The target was a bacterial thioredoxin family protein.

Target sequence: MTKFVKVFGPGCLKCETLYENVKKAAEELGIETFIEKVQDIKQMALFGVFKTPGLWIDGQVVSQGEVLSVEEIKKLLSK

Starting binder sequence: PSADERGEFILSAVENGEKVSAEELLELLEEGDDAELYAEIFMKAHRHFSREEFRKVVEKMKEAHKKYYAEDYSPEDVEEYVDIMARRAEESLQ

Co-folded model of the target and the binder:
Amino acid sequence: MTKFVKVFGPGCLKCETLYENVKKAAEELGIETFIEKVQDIKQMALFGVFKTPGLWIDGQVVSQGEVLSVEEIKKLLSK
Amino acid sequence: PSADERGEFILSAVENGEKVSAEELLELLEEGDDAELYAEIFMKAHRHFSREEFRKVVEKMKEAHKKYYAEDYSPEDVEEYVDIMARRAEESLQ
């Protein structure tokens, strides 16, 4: 099953770290993921992301303002 | 302690049900650098602000966010972002 993921933010170090952690989590689970970087601040607001980085998985913002670990993201992707 | 350090303490207090005055938040917004921290405090504490206090804090948040994102986003886009945030805050009171 393919997971759809959005990483919100301006592309700062925290945002890139979160993006890489998502890639690694998906690789470790062996699941296909489509990961989009969303840097448009108006889209961030429309999705309800007011702290960067934001993480959205399959229709829901699951975190914002945190750089989640690979293990935390694996749990979220396995739901 | 720095304004941002005081802000972290205040956020923790607000998460535990304590209030922050609009005046205190305005001072933090003026002195501190971490605009996202103060926006989080606002989103959790705004229900106790008068309509005038709410408006003043939103305007100060625009100033703070424009500085915070100066290298990333235009001031016009940042102001719209804060306006959307404020609209969501108002809707949460419904």

All structures and effects on binding described here were computed, so they are presumably sensible estimates, but none was measured.

The first step, Y73N, sharply decreased predicted affinity relative to the starting design. Y73, in a binder loop, had rested against the target's P10, Q39 and I41 and hydrogen bonded to the backbone of Q39. With the much smaller asparagine, the binder could not be placed reliably, suggesting that the tyrosine was an anchor. The starting design remained the running best.

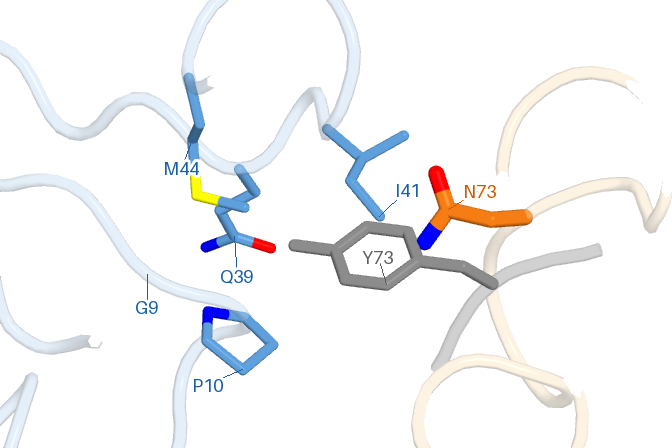
Y73N near target G9, P10, Q39, I41 and M44, with the old side chain in gray, the new one in orange and target residues in blue. Each close-up shows one of several predicted models, with close polar atoms joined by dashes; the discussion ignores those that don't recur across predictions.

I84M, in the binder's helix 5, increased predicted affinity. Isoleucine had touched only A45 of the target, whereas methionine reached L46 as well. Its longer, unbranched side chain probably covered this hydrophobic part of the target helix more fully. The mutation was carried forward.

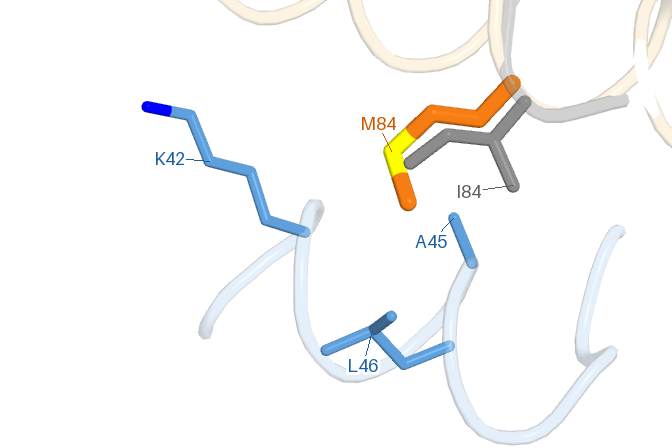
I84M beside target K42, A45 and L46.

Y68F+D72F was superior by the score and became the running best. Position 68, in helix 4, had no persistent target contact with either residue. In the adjoining loop, F72 lay against target P10, as the aspartate had. An aromatic ring is a more natural partner for proline than a carboxylate is, which may explain the gain, although the two mutations were not tested separately.

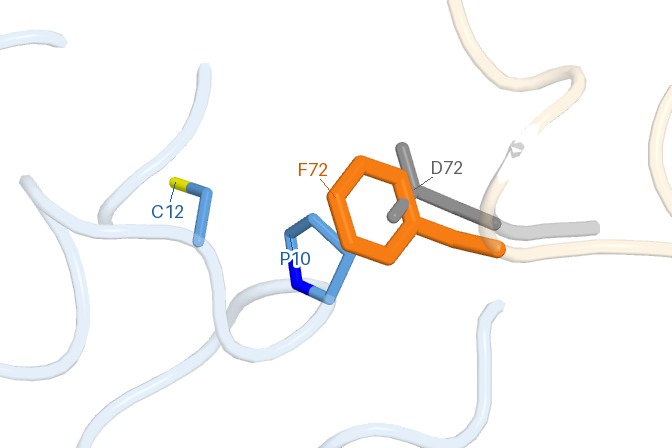
D72F with target P10 and C12.

Next came Y69M+M84F, which was expected to hurt binding and was discarded. In helix 4, methionine preserved the contact of Y69 with target I41. F84 still touched target A45 but exchanged L46 for F50, and binder E80 lost its packing and salt bridge with target K42. The rigid ring may have fitted less well than methionine, but Y69M could also have contributed.

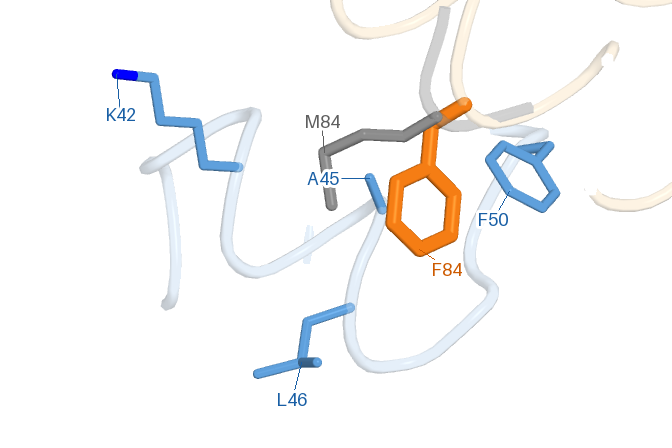
M84F among target K42, A45, L46 and F50.

With E36I+D77N, predicted affinity decreased greatly, and the running best stood. E36, in helix 3, had hydrogen bonded to both the backbone and side chain of target T52. Isoleucine could do neither and retained only the packing against target K51. In helix 5, the neutral N77 gave up a salt bridge to target K42 and merely grazed I41 and K42. New contacts from binder E40 to K51 and binder Y69 to T52 apparently did not make up for these polar losses.

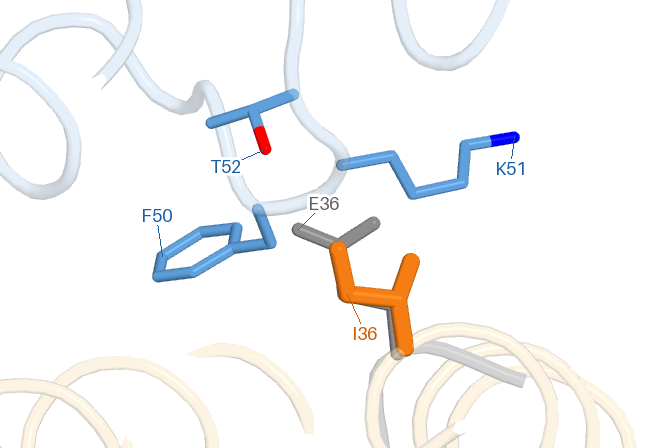
E36I next to target F50, K51 and T52.

F9I+A39M was expected to help, and both mutations were kept. Position 9, in helix 1, made no lasting target contact before or after. In helix 3, methionine reached target F50, which alanine had not. Binder E40 and M43 also settled against F50, and E40 against target K51, while binder Y81 and R88 stopped packing on that ring. A plausible reading is that helix 3 now gave F50 a better nonpolar seat, though an indirect effect of F9I could not be excluded.

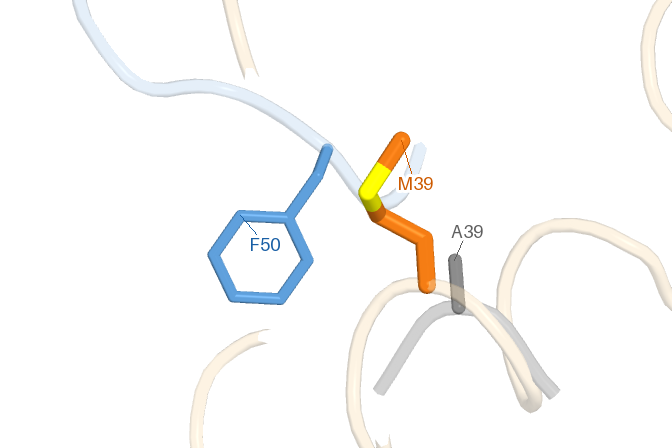
A39M and target F50.

The double reversion M39A+M84I was far inferior by the score and was dropped. Alanine no longer reached target F50. M84, which by now touched target K42, A45 and L46, gave way to an isoleucine that met only A45. Binder M85 also lost contact with target A45, and binder R88 with target G48. The result supported the idea that the reach of the methionines mattered, without showing how much each contributed.

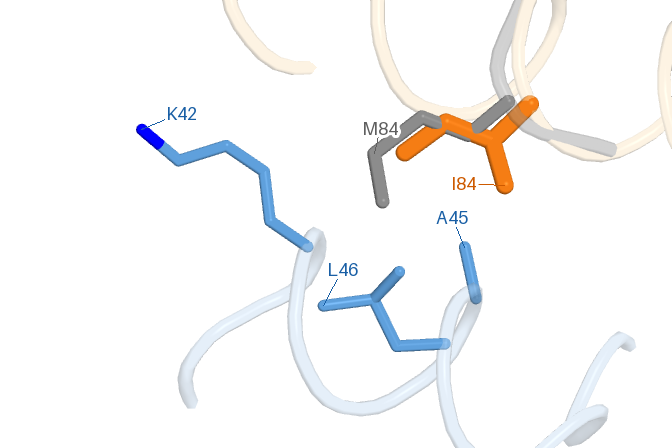
M84I alongside target K42, A45 and L46.

Y73L+M85F brought a large decrease in predicted affinity and was not retained. Leucine kept the loop against target P10 and I41 but lost the hydrogen bond to the Q39 backbone. In helix 5, F85 added target G48 and V49 to the A45 and F50 contacts of methionine. Around it, binder M43 left F50 and binder R88 traded G48 for a hydrogen bond to the A45 backbone, while binder Y69 gained P10. The missing tyrosine hydroxyl, crowding by the new ring, or both may have outweighed the added contacts.

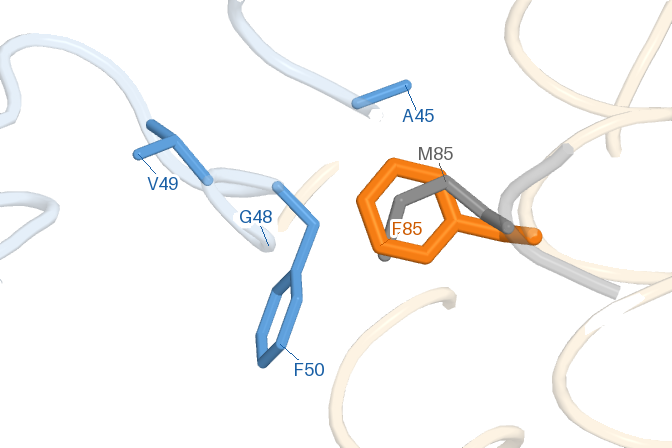
M85F with target A45, G48, V49 and F50.

E40Y+Y81L was expected to hurt severely, so it too was set aside. Y40, in helix 3, still lay against target F50 and K51 but could not replace the glutamate's salt bridge to K51. In helix 5, L81 kept target I41 and A45 while losing M44 and a hydrogen bond to the V49 backbone. Binder D34 picked up a salt bridge to K51, and binder D77 exchanged its bridge to target K42 for contact with I41. Either the lost charge or the smaller side chain at 81 could have been responsible.

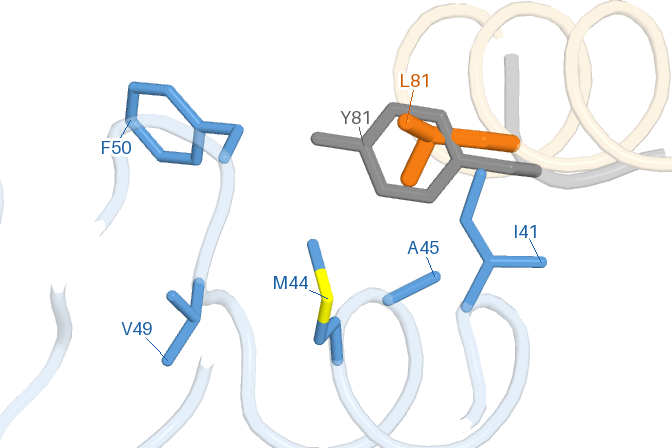
Y81L near target I41, M44, A45, V49 and F50.

By the score, M39V+E80Q was far inferior to the running best. The short, branched valine only brushed target F50, and binder M43 lost that ring as well. Q80, in helix 5, stayed against target K42 without the salt bridge, and binder D77 and M84 also lost their interactions with this lysine. Two chemically mild mutations had thus disturbed two separate patches, and neither was kept.

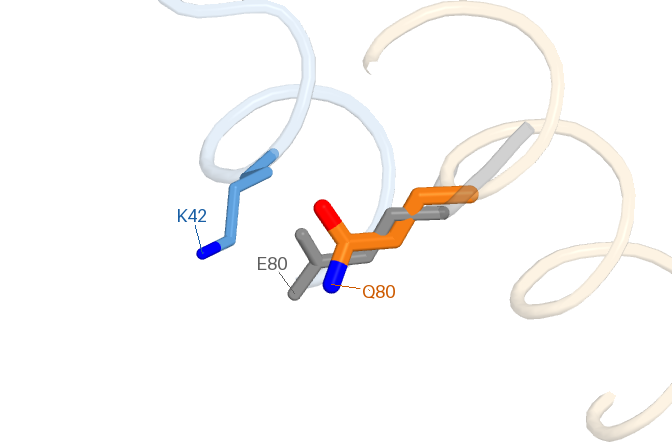
E80Q beside target K42.

E90K left predicted affinity about the same and was not adopted. Neither residue at this helix 5 position made a stable contact with the target. The salt bridge between binder D77 and target K42 disappeared without evident cost, which suggested that this particular bridge was dispensable.

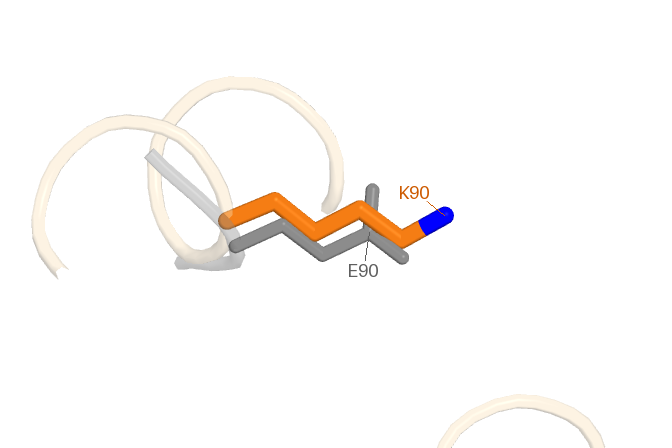
E90K, with no target residue near enough to be drawn.

M84W alone decreased predicted affinity steeply and was rejected. Tryptophan kept target A45 but left K42 and L46 for G48, V49 and F50, and the whole binder shifted. Binder M39 lost F50, and binder E40 no longer packed against F50 or target K51. In the new position, binder D34 formed a salt bridge with target K14, and binder F68 met target P10 and C12. The bulky indole was probably hard to accommodate in the existing interface.

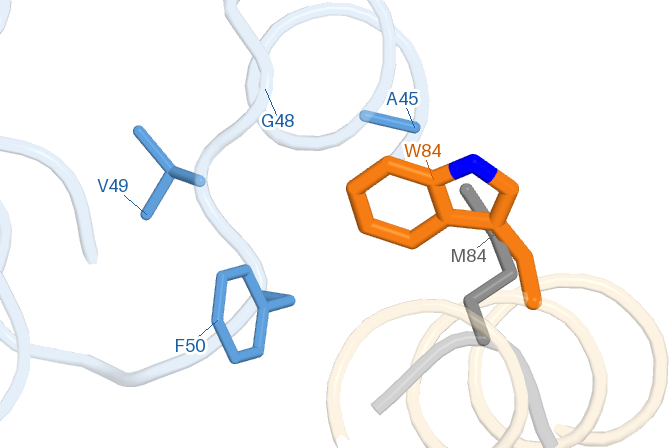
M84W with target A45, G48, V49 and F50, the old binder superimposed on the new pose.

The step E36M+M43Y, with both mutations in helix 3, was inferior by the score and left the running best in place. Like isoleucine earlier, M36 touched target K51 but made no hydrogen bonds to T52. Y43 scarcely reached target F50, against which methionine had packed. Both replacements of E36 pointed to a value for its hydrogen bonds, although each was accompanied by another mutation.

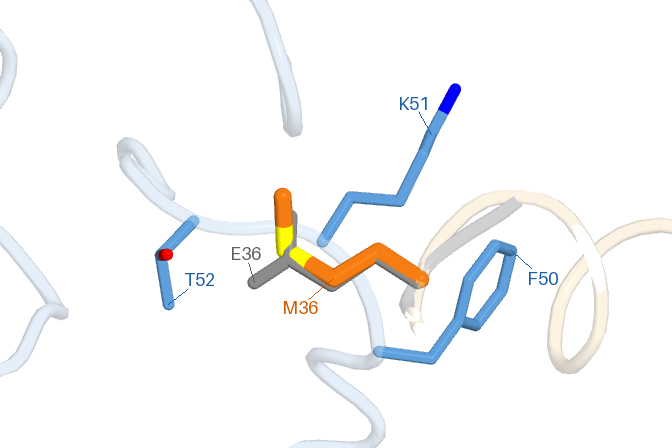
E36M near target F50, K51 and T52.

Predicted affinity also decreased with F72H+M84I, which was discarded. F72 in the running best covered target P10 and C12, whereas histidine touched only P10. This time I84 retained target K42, A45 and L46, but neighboring binder Y81 lost target M44 and its hydrogen bond to the V49 backbone. Any cost of isoleucine here may therefore have been indirect, through the seating of helix 5.

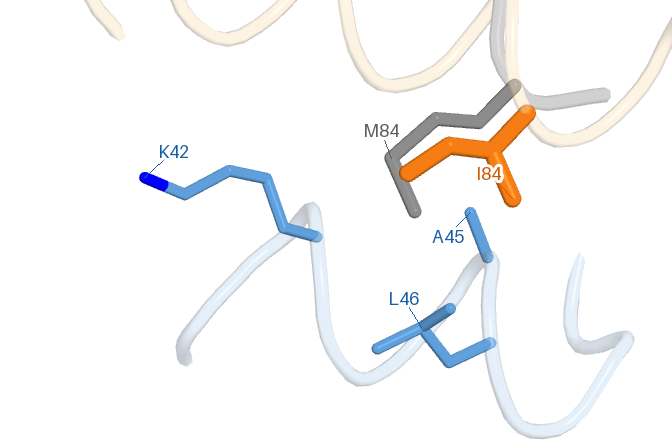
M84I and target K42, A45 and L46.

F72H+Y81F made no appreciable difference to predicted affinity, and the running best was unchanged. Histidine again gave up target C12. F81 lost the hydrogen bond to target V49 but kept I41, M44 and A45 and added F50. Set beside the leucine variant, this suggested that the ring at 81 mattered more than its hydroxyl. The tolerance of H72 here also made M84I the likelier cause of the preceding decrease.

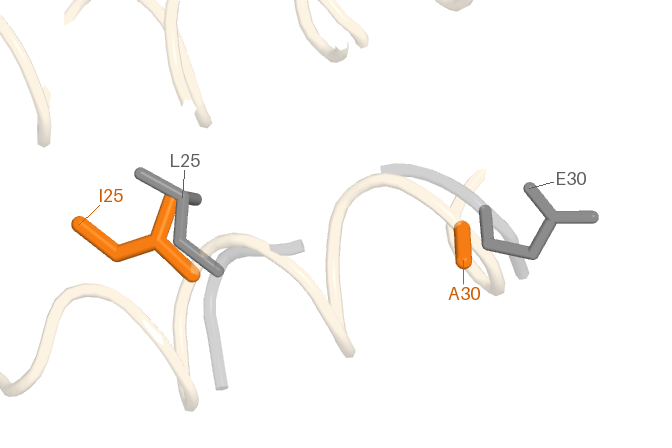
L25I+E30A, with no target residue close enough to be shown.

That step came just after L25I+E30A, which was about level with the same running best by the score and was not kept. Both positions lay in the binder's helix 2, and neither engaged the target consistently before or after mutation. Exchanging one aliphatic residue for another and removing a charge away from the interface presumably left the binding surface as it was.

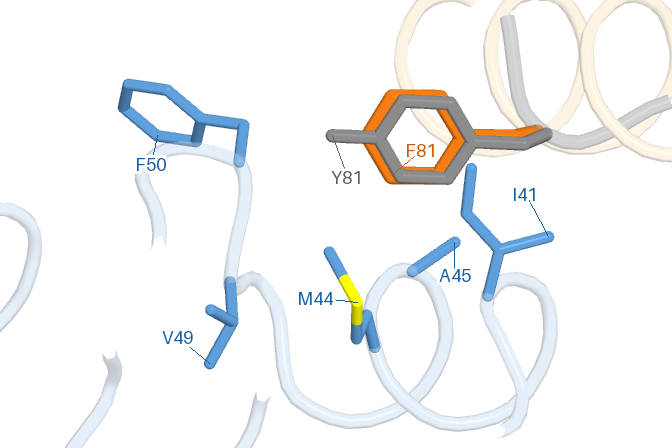
Y81F among target I41, M44, A45, V49 and F50.

E80A+M84W was expected to hurt and was not carried forward. Alanine lost both the packing and the salt bridge of E80 with target K42. W84 also lost K42, but here it stayed on target A45 and L46. The penalty was smaller than for M84W alone, perhaps because the shorter residue one helical turn away left more room for the indole.

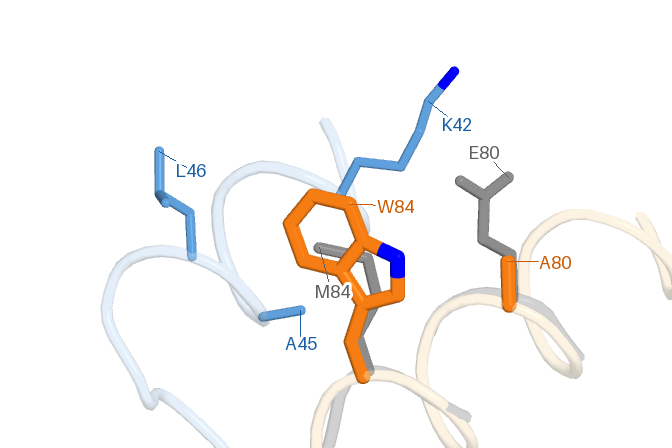
E80A+M84W beside target K42, A45 and L46.

The best design overall carried F9I+A39M+Y68F+D72F+I84M. It was far superior to the start by the score, and its interface was predicted with confidence.

Final binder sequence: PSADERGEIILSAVENGEKVSAEELLELLEEGDDAELYMEIFMKAHRHFSREEFRKVVEKMKEAHKKFYAEFYSPEDVEEYVDMMARRAEESLQ

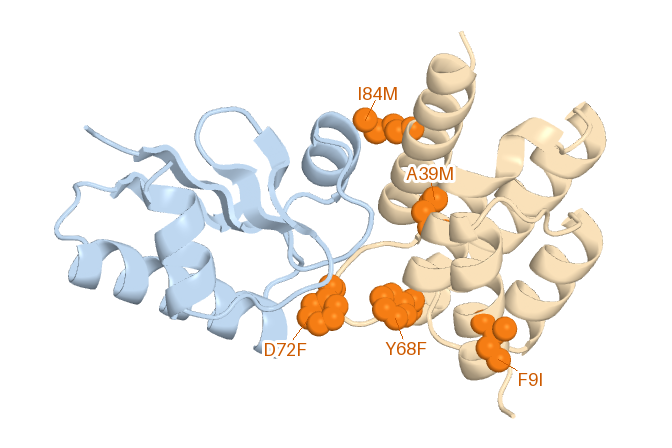
The final complex, with the target in pale blue, the binder in pale orange and side chains that differ from the start as orange spheres.

The predictions favored long, flexible, nonpolar side chains on this target's hydrophobic surface: binder M39, M43 and M85 around target F50, and binder M84 across target K42, A45 and L46. They favored rings at binder 81, over target I41, M44 and A45, and at binder 72, against target P10. Binder Y73 appeared to be an anchor, combining contact with P10 and I41 with a hydrogen bond to the target's Q39 backbone. Around these, the preferred designs kept binder E36, E40 and E80 paired with target T52, K51 and K42, respectively, though that evidence came from double mutations.

The clearest things to avoid were asparagine at binder 73 and tryptophan at 84. The predictions also argued against short side chains at 39, isoleucine at 84, loss of the interface glutamates, and aromatic replacements for the interface methionines, even where the larger ring touched more of the target.